Scientist: A tyrosine on one of the target's loops lies against several residues of our nanobody. The target is a phosphoesterase from Pseudomonadota: MLVGIVSDIHCQAGALAVALERMGPIDRLFALGDIIDQSRFSAEVVRTLRARDAVVLRGNHDESFLCGPGAAARRAAVAEQDDLTWLETRPDRAALTLEGKRLLLVHSTPWPSDHAYVTPAHPLFPRFAEADADIVLYGHTHEPVVRRLGGMLVVNPGSIGHGRPTDTGFVRSFALLDLPKGEARIVDLD

The nanobody, numbered sequentially along its chain, starts as: QVQLVQSGGGLVQAGGSLRLSCAASVRISSLDQVGWYRQAPGKQRELVADITGRSVPYYADSGKGRFTISRDNAKNTVYLQMNRLKPEDTAVYYCHAILDNGGILEAWGQGTQVTVSS

Structure prediction before any mutation:
Amino acid sequence: MLVGIVSDIHCQAGALAVALERMGPIDRLFALGDIIDQSRFSAEVVRTLRARDAVVLRGNHDESFLCGPGAAARRAAVAEQDDLTWLETRPDRAALTLEGKRLLLVHSTPWPSDHAYVTPAHPLFPRFAEADADIVLYGHTHEPVVRRLGGMLVVNPGSIGHGRPTDTGFVRSFALLDLPKGEARIVDLD
Amino acid sequence: QVQLVQSGGGLVQAGGSLRLSCAASVRISSLDQVGWYRQAPGKQRELVADITGRSVPYYADSGKGRFTISRDNAKNTVYLQMNRLKPEDTAVYYCHAILDNGGILEAWGQGTQVTVSS
């Protein structure tokens, strides 16, 4: 089973389309939140994820969009009301068992952190091992990660919307997860 | 572009206190995370404390119980209050901010020397 993993799309429907083409055939698609921006909606991103029957989380930008910051954009999106309702009903986390592996999907952290930015360099990163899962998938930081914490695999696909700054510019990415092997790799779009 | 301007710091005797200040060129309520790092001579830069947009703090063990990070939105400033200072706290302290507006932007302050004499 091959699982495609994207995160932090930030309304970039073109980037999402390129990522899906680069993935090729996959069995499942996960989107780990920040599908849209706090004051900007993309029906195209939402419809693409819906058409693929993706497992989709809300991130902090999606939550903000559903609150005060997004009010004007929601009022302007009358023709997309079905897509807005779909976004509103997305969970903030998901737990799955696939091919005998227990997966936890979160946007920022498995614990309450108010969307703290926890990269492998952050002192709280080892706390991911406290999750009751074989594999933890997270986003939010835009930094791609494939890391073992004891017997747990931790994966961050990076961002396909804007990426993270590097010496050579911004690098966008997604991840592929091979089950039941429990092996992941990062694929750069740039 | 986010600019961070630091003030405070200086020389203090062990057991003393200092407050570091970091003023932002944007509203600090729009910053998603703000923190303080330090670098002693010959050592790597390390996180001291950070605070989220909703004021949820984290403290590294080196300063836990002695240091307090806070935000003052009215003054557009983030503070690090350092109490019961030790010679081991001698370092250059850097303010750091994250702005996530769909891309991650990081900014660093200019650095402030803190020297704790025995």

Colleague: That tyrosine is Y117, which meets the binder's CDR1 and CDR3. CDR3 also reaches the target's H61, H142 and H162, while CDR2 covers D114 and H122 to L124. All these structures and outcomes are computed, and none is measured.

Scientist: The binder's N101, in CDR3, only grazes the target's H61. What does N101->T do?

Colleague: Predicted affinity is essentially unchanged, so the starting design remains the baseline. Threonine brushes the target's H61 and D37, apparently too lightly to matter.

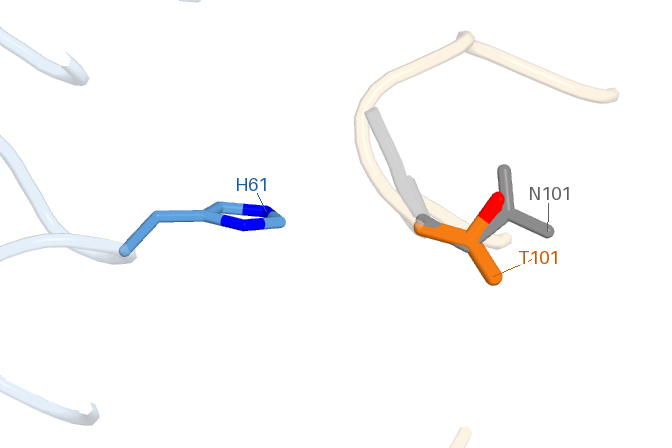
N101->T near the target's H61, with the old side chain gray, the new one orange and target residues blue. These views use one predicted model apiece and draw its polar contacts as dashes; the text follows the consensus of the predictions, so the two can differ.

Scientist: Its neighbor D100 packs against the target's H61 and Y117 and hydrogen-bonds to both, but sits near the like-charged D34. What about D100->K?

Colleague: That brings a large predicted loss. The variant has no reliable pose, so its contacts can't be read. Lysine may simply be too long for the space.

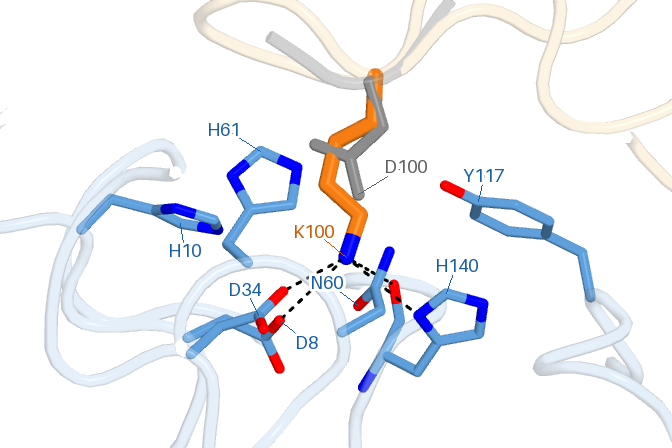
D100->K with the target's D34, H61, Y117 and nearby residues.

Scientist: Further along CDR3, I104 rests on the target's Y117 and H142. How does I104->R fare?

Colleague: It is far inferior by the score. Arginine keeps both contacts and hydrogen-bonds to the target's T141 backbone, but the binder's D100 stops packing on Y117 and approaches another acid, the target's D8. A long, charged side chain probably unsettles the loop.

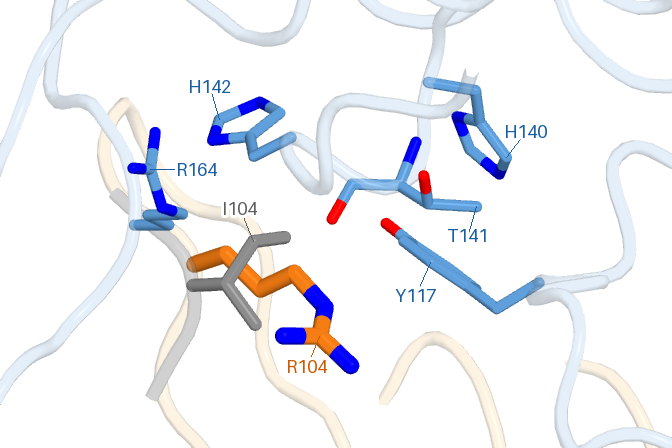
I104->R with the target's Y117, T141 and H142.

Scientist: Back to the binder's D100 and its bonds to the target's H61 and Y117. And D100->H?

Colleague: Predicted affinity decreases sharply. Histidine packs on the target's H61 and H142 but makes neither hydrogen bond. Aspartate's compact shape and bonding seem to outweigh the nearby negative charge.

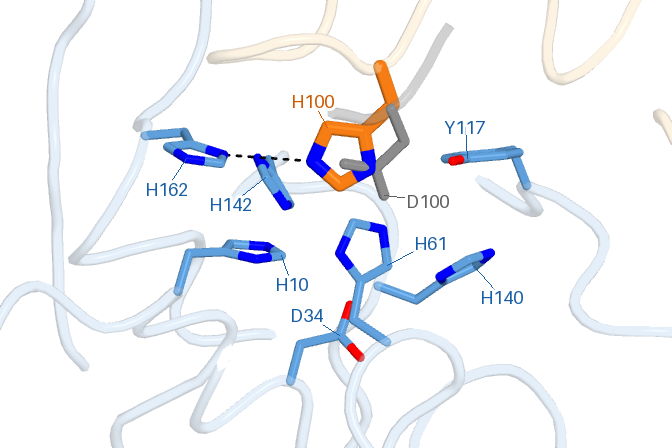
D100->H among the target's H61, Y117 and H142.

Scientist: The backbone of G102, in CDR3, hydrogen-bonds to the target's H162. What happens with G102->T?

Colleague: There is a predicted loss. Threonine hardly reaches H162, and the bond passes to the binder's G103. Glycine may permit a backbone shape that larger residues resist.

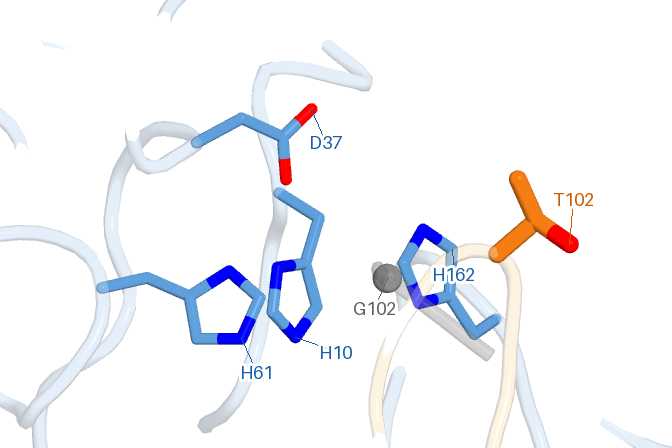
G102->T beside the target's H61 and H162.

Scientist: In CDR2, T52 hydrogen-bonds to the target's D114 and packs against it and A116. How about T52->R?

Colleague: The predicted loss is large, and no dependable pose emerges. Arginine could pair with an aspartate in principle, but a spot that fits threonine likely lacks room for it.

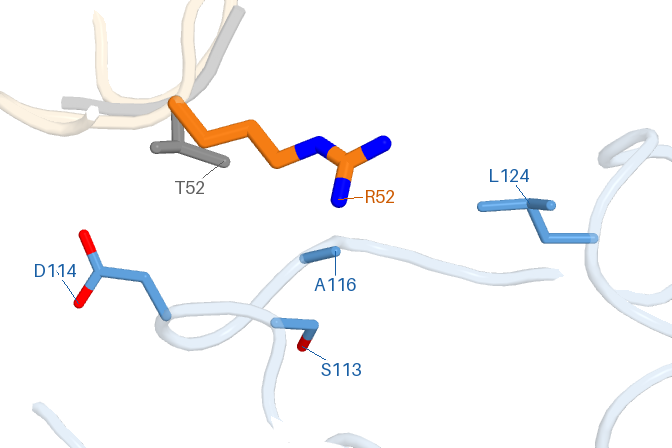
T52->R with the target's D114 and A116.

Scientist: Suppose CDR3 takes G102->L and I104->Q together, changing the glycine bonded to the target's H162 and the isoleucine on Y117 and H142.

Colleague: The variant is inferior by the score. L102 finds no lasting contact, and Q104 merely skims the target's F170. Losing both sets of contacts could explain it, though the blame can't be divided.

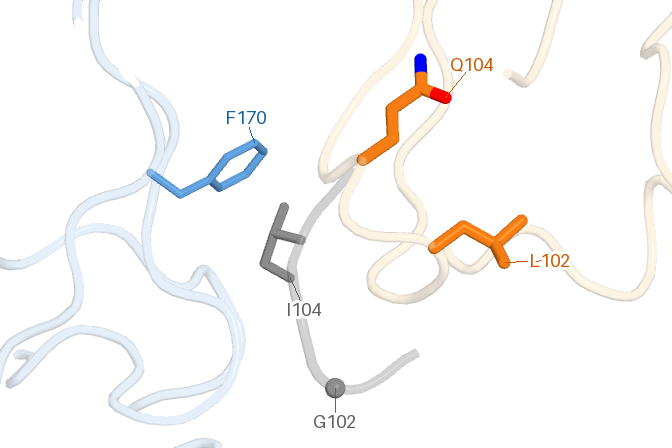
G102->L and I104->Q near the target's F170, with the old binder laid onto the new pose.

Scientist: I98, also in CDR3, packs on the target's Y117. What if I98->F accompanies D100->H, which replaces the aspartate bonded to H61 and Y117?

Colleague: Predicted affinity decreases, though less than with D100->H alone. F98 stays on Y117, and H100 packs against and hydrogen-bonds to H61. The binder's D32 gains a hydrogen bond to Y117, and its L105 meets the target's F170. Phenylalanine may partly compensate for histidine, but the baseline stands.

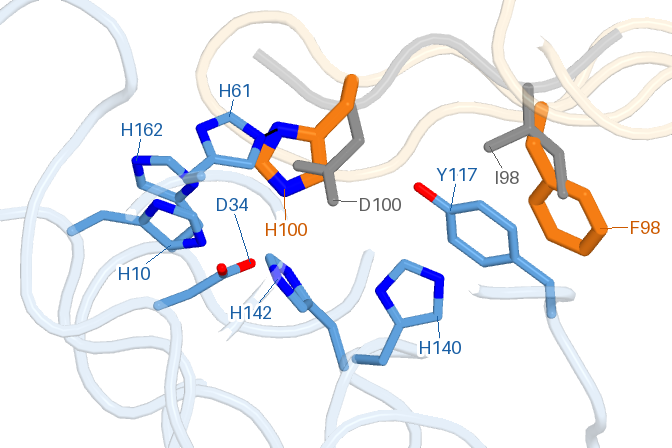
I98->F and D100->H with the target's H61 and Y117.

Scientist: In CDR2, R54 holds the target's D114 through packing, a salt bridge and a backbone hydrogen bond, while Y58 lies on H122, P123 and L124. What of R54->G with Y58->K?

Colleague: Together they give a predicted loss. G54 scarcely meets D114, and K58 turns to the target's S113, bonding to its backbone. The binder's L31 gains contacts with Q38 and Y117 on the target, but its D32 leaves Y117, L47 leaves H122, and T52 loses its bond to D114. The binder seems to shift, and either substitution could be responsible.

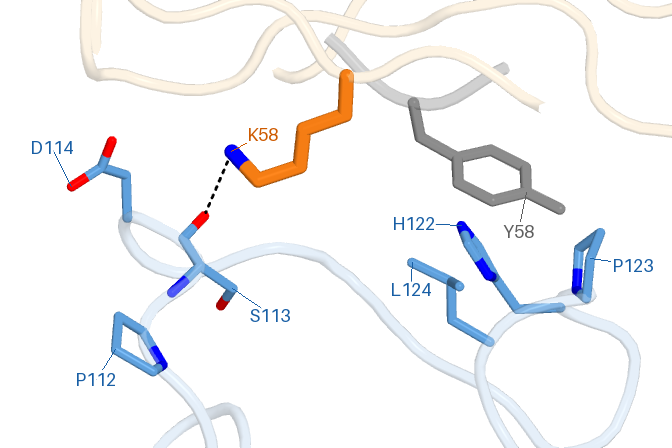
Y58->K with the target's S113, H122, P123 and L124.

Scientist: G53, in the same loop, makes only glancing contact with the target's D114. Does G53->F matter?

Colleague: It is level with the baseline by the score and isn't kept. Phenylalanine touches D114 just as faintly, so its ring probably points away from the target.

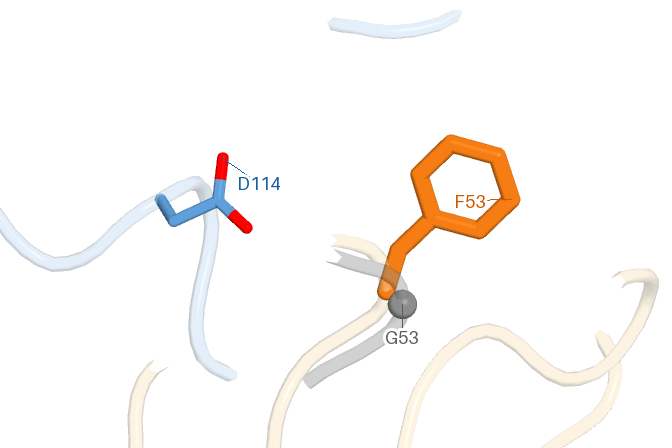
G53->F near the target's D114.

Scientist: In CDR1, D32 packs against the target's Y117. What comes of D32->N?

Colleague: A predicted gain, making this variant the baseline. Asparagine packs on Y117 too, so the contacts don't explain it. Shedding a negative charge may help near a site with several aspartates.

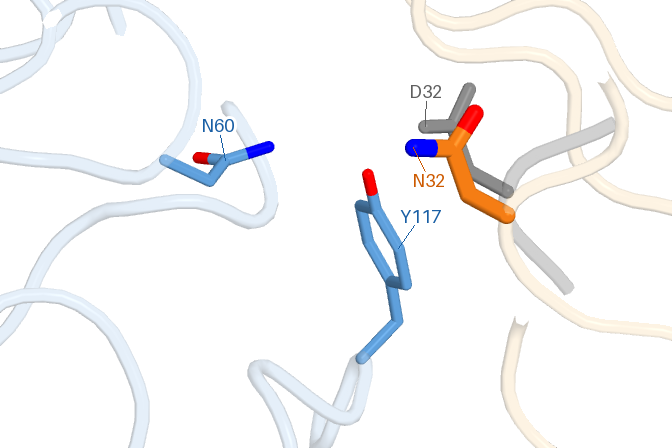
D32->N with the target's N60 and Y117.

Scientist: The binder's I98 also leans on that tyrosine. How does I98->T compare?

Colleague: Predicted affinity decreases steeply. Threonine still touches the target's Y117, but it is smaller and more polar, and presumably covers the ring less well than isoleucine or phenylalanine.

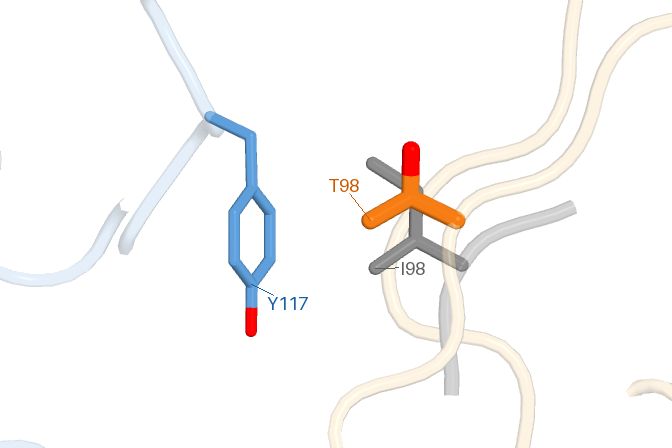
I98->T against the target's Y117.

Scientist: In CDR2, V56 packs on the target's D114, and Y58 on H122 through L124. What do V56->T and Y58->E do together?

Colleague: The pair is far inferior by the score. T56 has no stable contact, and E58 keeps only L124. The binder's T52 loses its hold on D114 and R54 stops packing there, although I104 picks up the target's T141. Two more polar side chains appear to loosen CDR2, but neither is isolated.

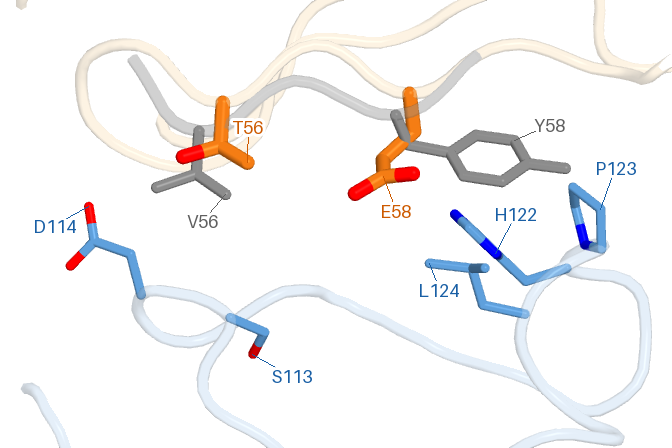
V56->T and Y58->E with the target's D114, H122, P123 and L124.

Scientist: Return to the binder's N101, just brushing the target's H61. What about N101->D?

Colleague: It causes a large predicted loss and leaves the pose uncertain. Since neutral threonine is tolerated, charge is the likely cause, with the target's D34 and D37 nearby.

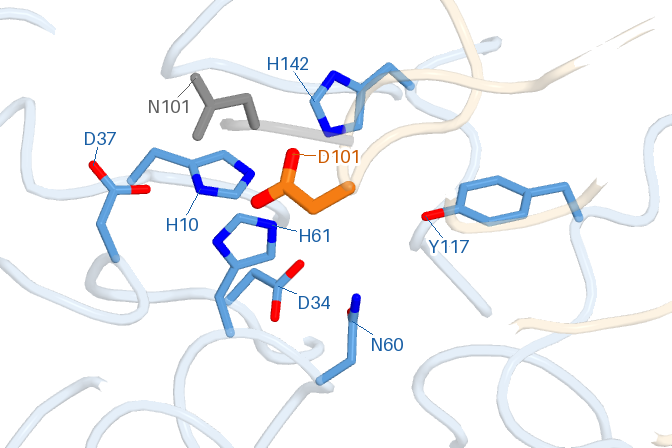
N101->D near the target's D34, D37 and H61, with the variant laid onto the earlier design's pose.

Scientist: And Y58->F, where the binder's tyrosine covers the target's H122, P123 and L124?

Colleague: Predicted affinity increases, and the substitution joins N32 in the baseline. Phenylalanine keeps the same packing, which lysine and glutamate do not. This largely nonpolar patch may prefer a ring without a hydroxyl.

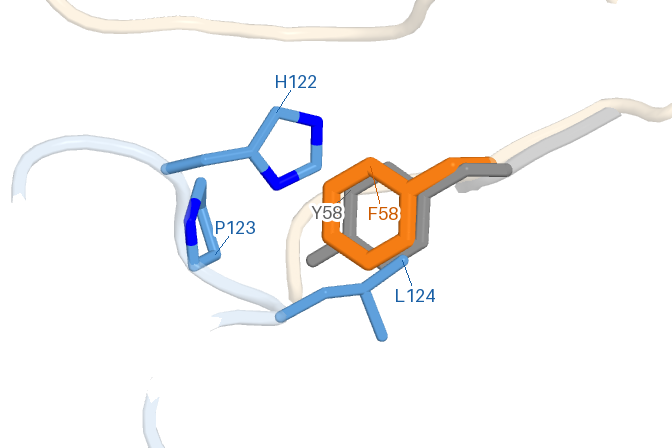
Y58->F on the target's H122, P123 and L124.

Scientist: In CDR3, G103 lies lightly against the target's H142 and H162, and I104 packs on Y117 and H142. What about G103->I with I104->L?

Colleague: That variant is superior by the score and becomes the baseline. I103 packs on the target's H162 and F170, while L104 preserves the isoleucine's contacts. The binder's G102 loses its bond to H162, and D100 loosens against H61, though its backbone bond remains. The added nonpolar packing plausibly outweighs those costs, but neither substitution can be credited alone.

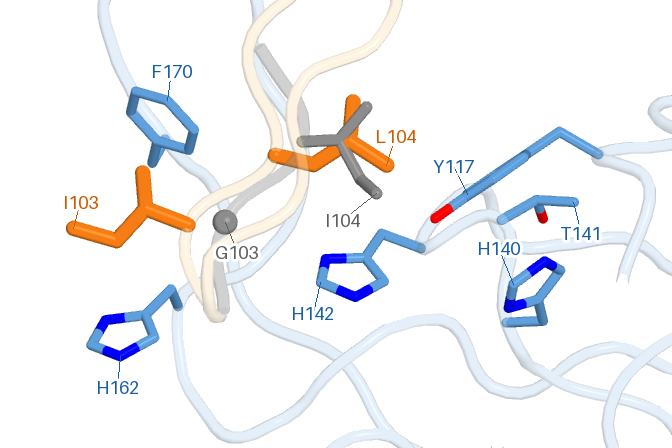
G103->I and I104->L with the target's Y117, H142, H162 and F170.

Scientist: Which design is best overall?

Colleague: The one carrying D32->N, Y58->F, G103->I and I104->L. It shows a large predicted gain over the start, with a confidently modelled interface: QVQLVQSGGGLVQAGGSLRLSCAASVRISSLNQVGWYRQAPGKQRELVADITGRSVPFYADSGKGRFTISRDNAKNTVYLQMNRLKPEDTAVYYCHAILDNGILLEAWGQGTQVTVSS

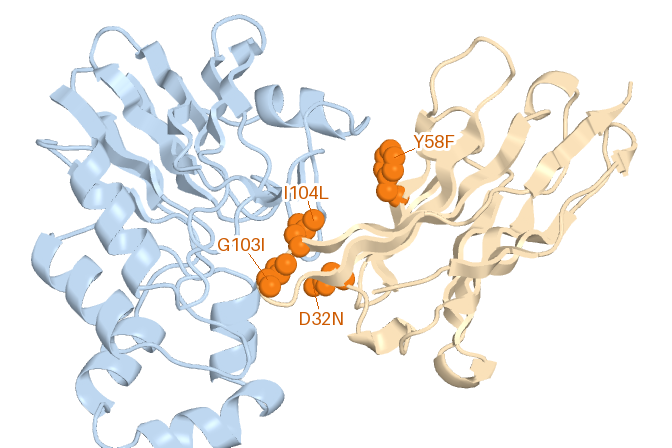
The final complex, with the target pale blue, the binder pale orange and the side chains that differ from the start as orange spheres.

Scientist: So what does this target want from a binder?

Colleague: The predictions favor surrounding the target's Y117 with nonpolar side chains at binder positions 98 and 104, neutral asparagine at 32, and Q33 bonded to its backbone. They favor isoleucine at 103, together with leucine at 104, reaching the target's H162 and F170. The target's H122 to L124 patch suits phenylalanine at 58, supported by the binder's framework L47 and a hydrogen bond from its D50. The target's D114 is held by the binder's small T52, positive R54 and nonpolar V56.

They also favor keeping the binder's D100 and G102. The things to avoid are long positive side chains at 52, 100 or 104, an acid at 101, a small polar residue at 98, and probably any charge in place of the ring at 58.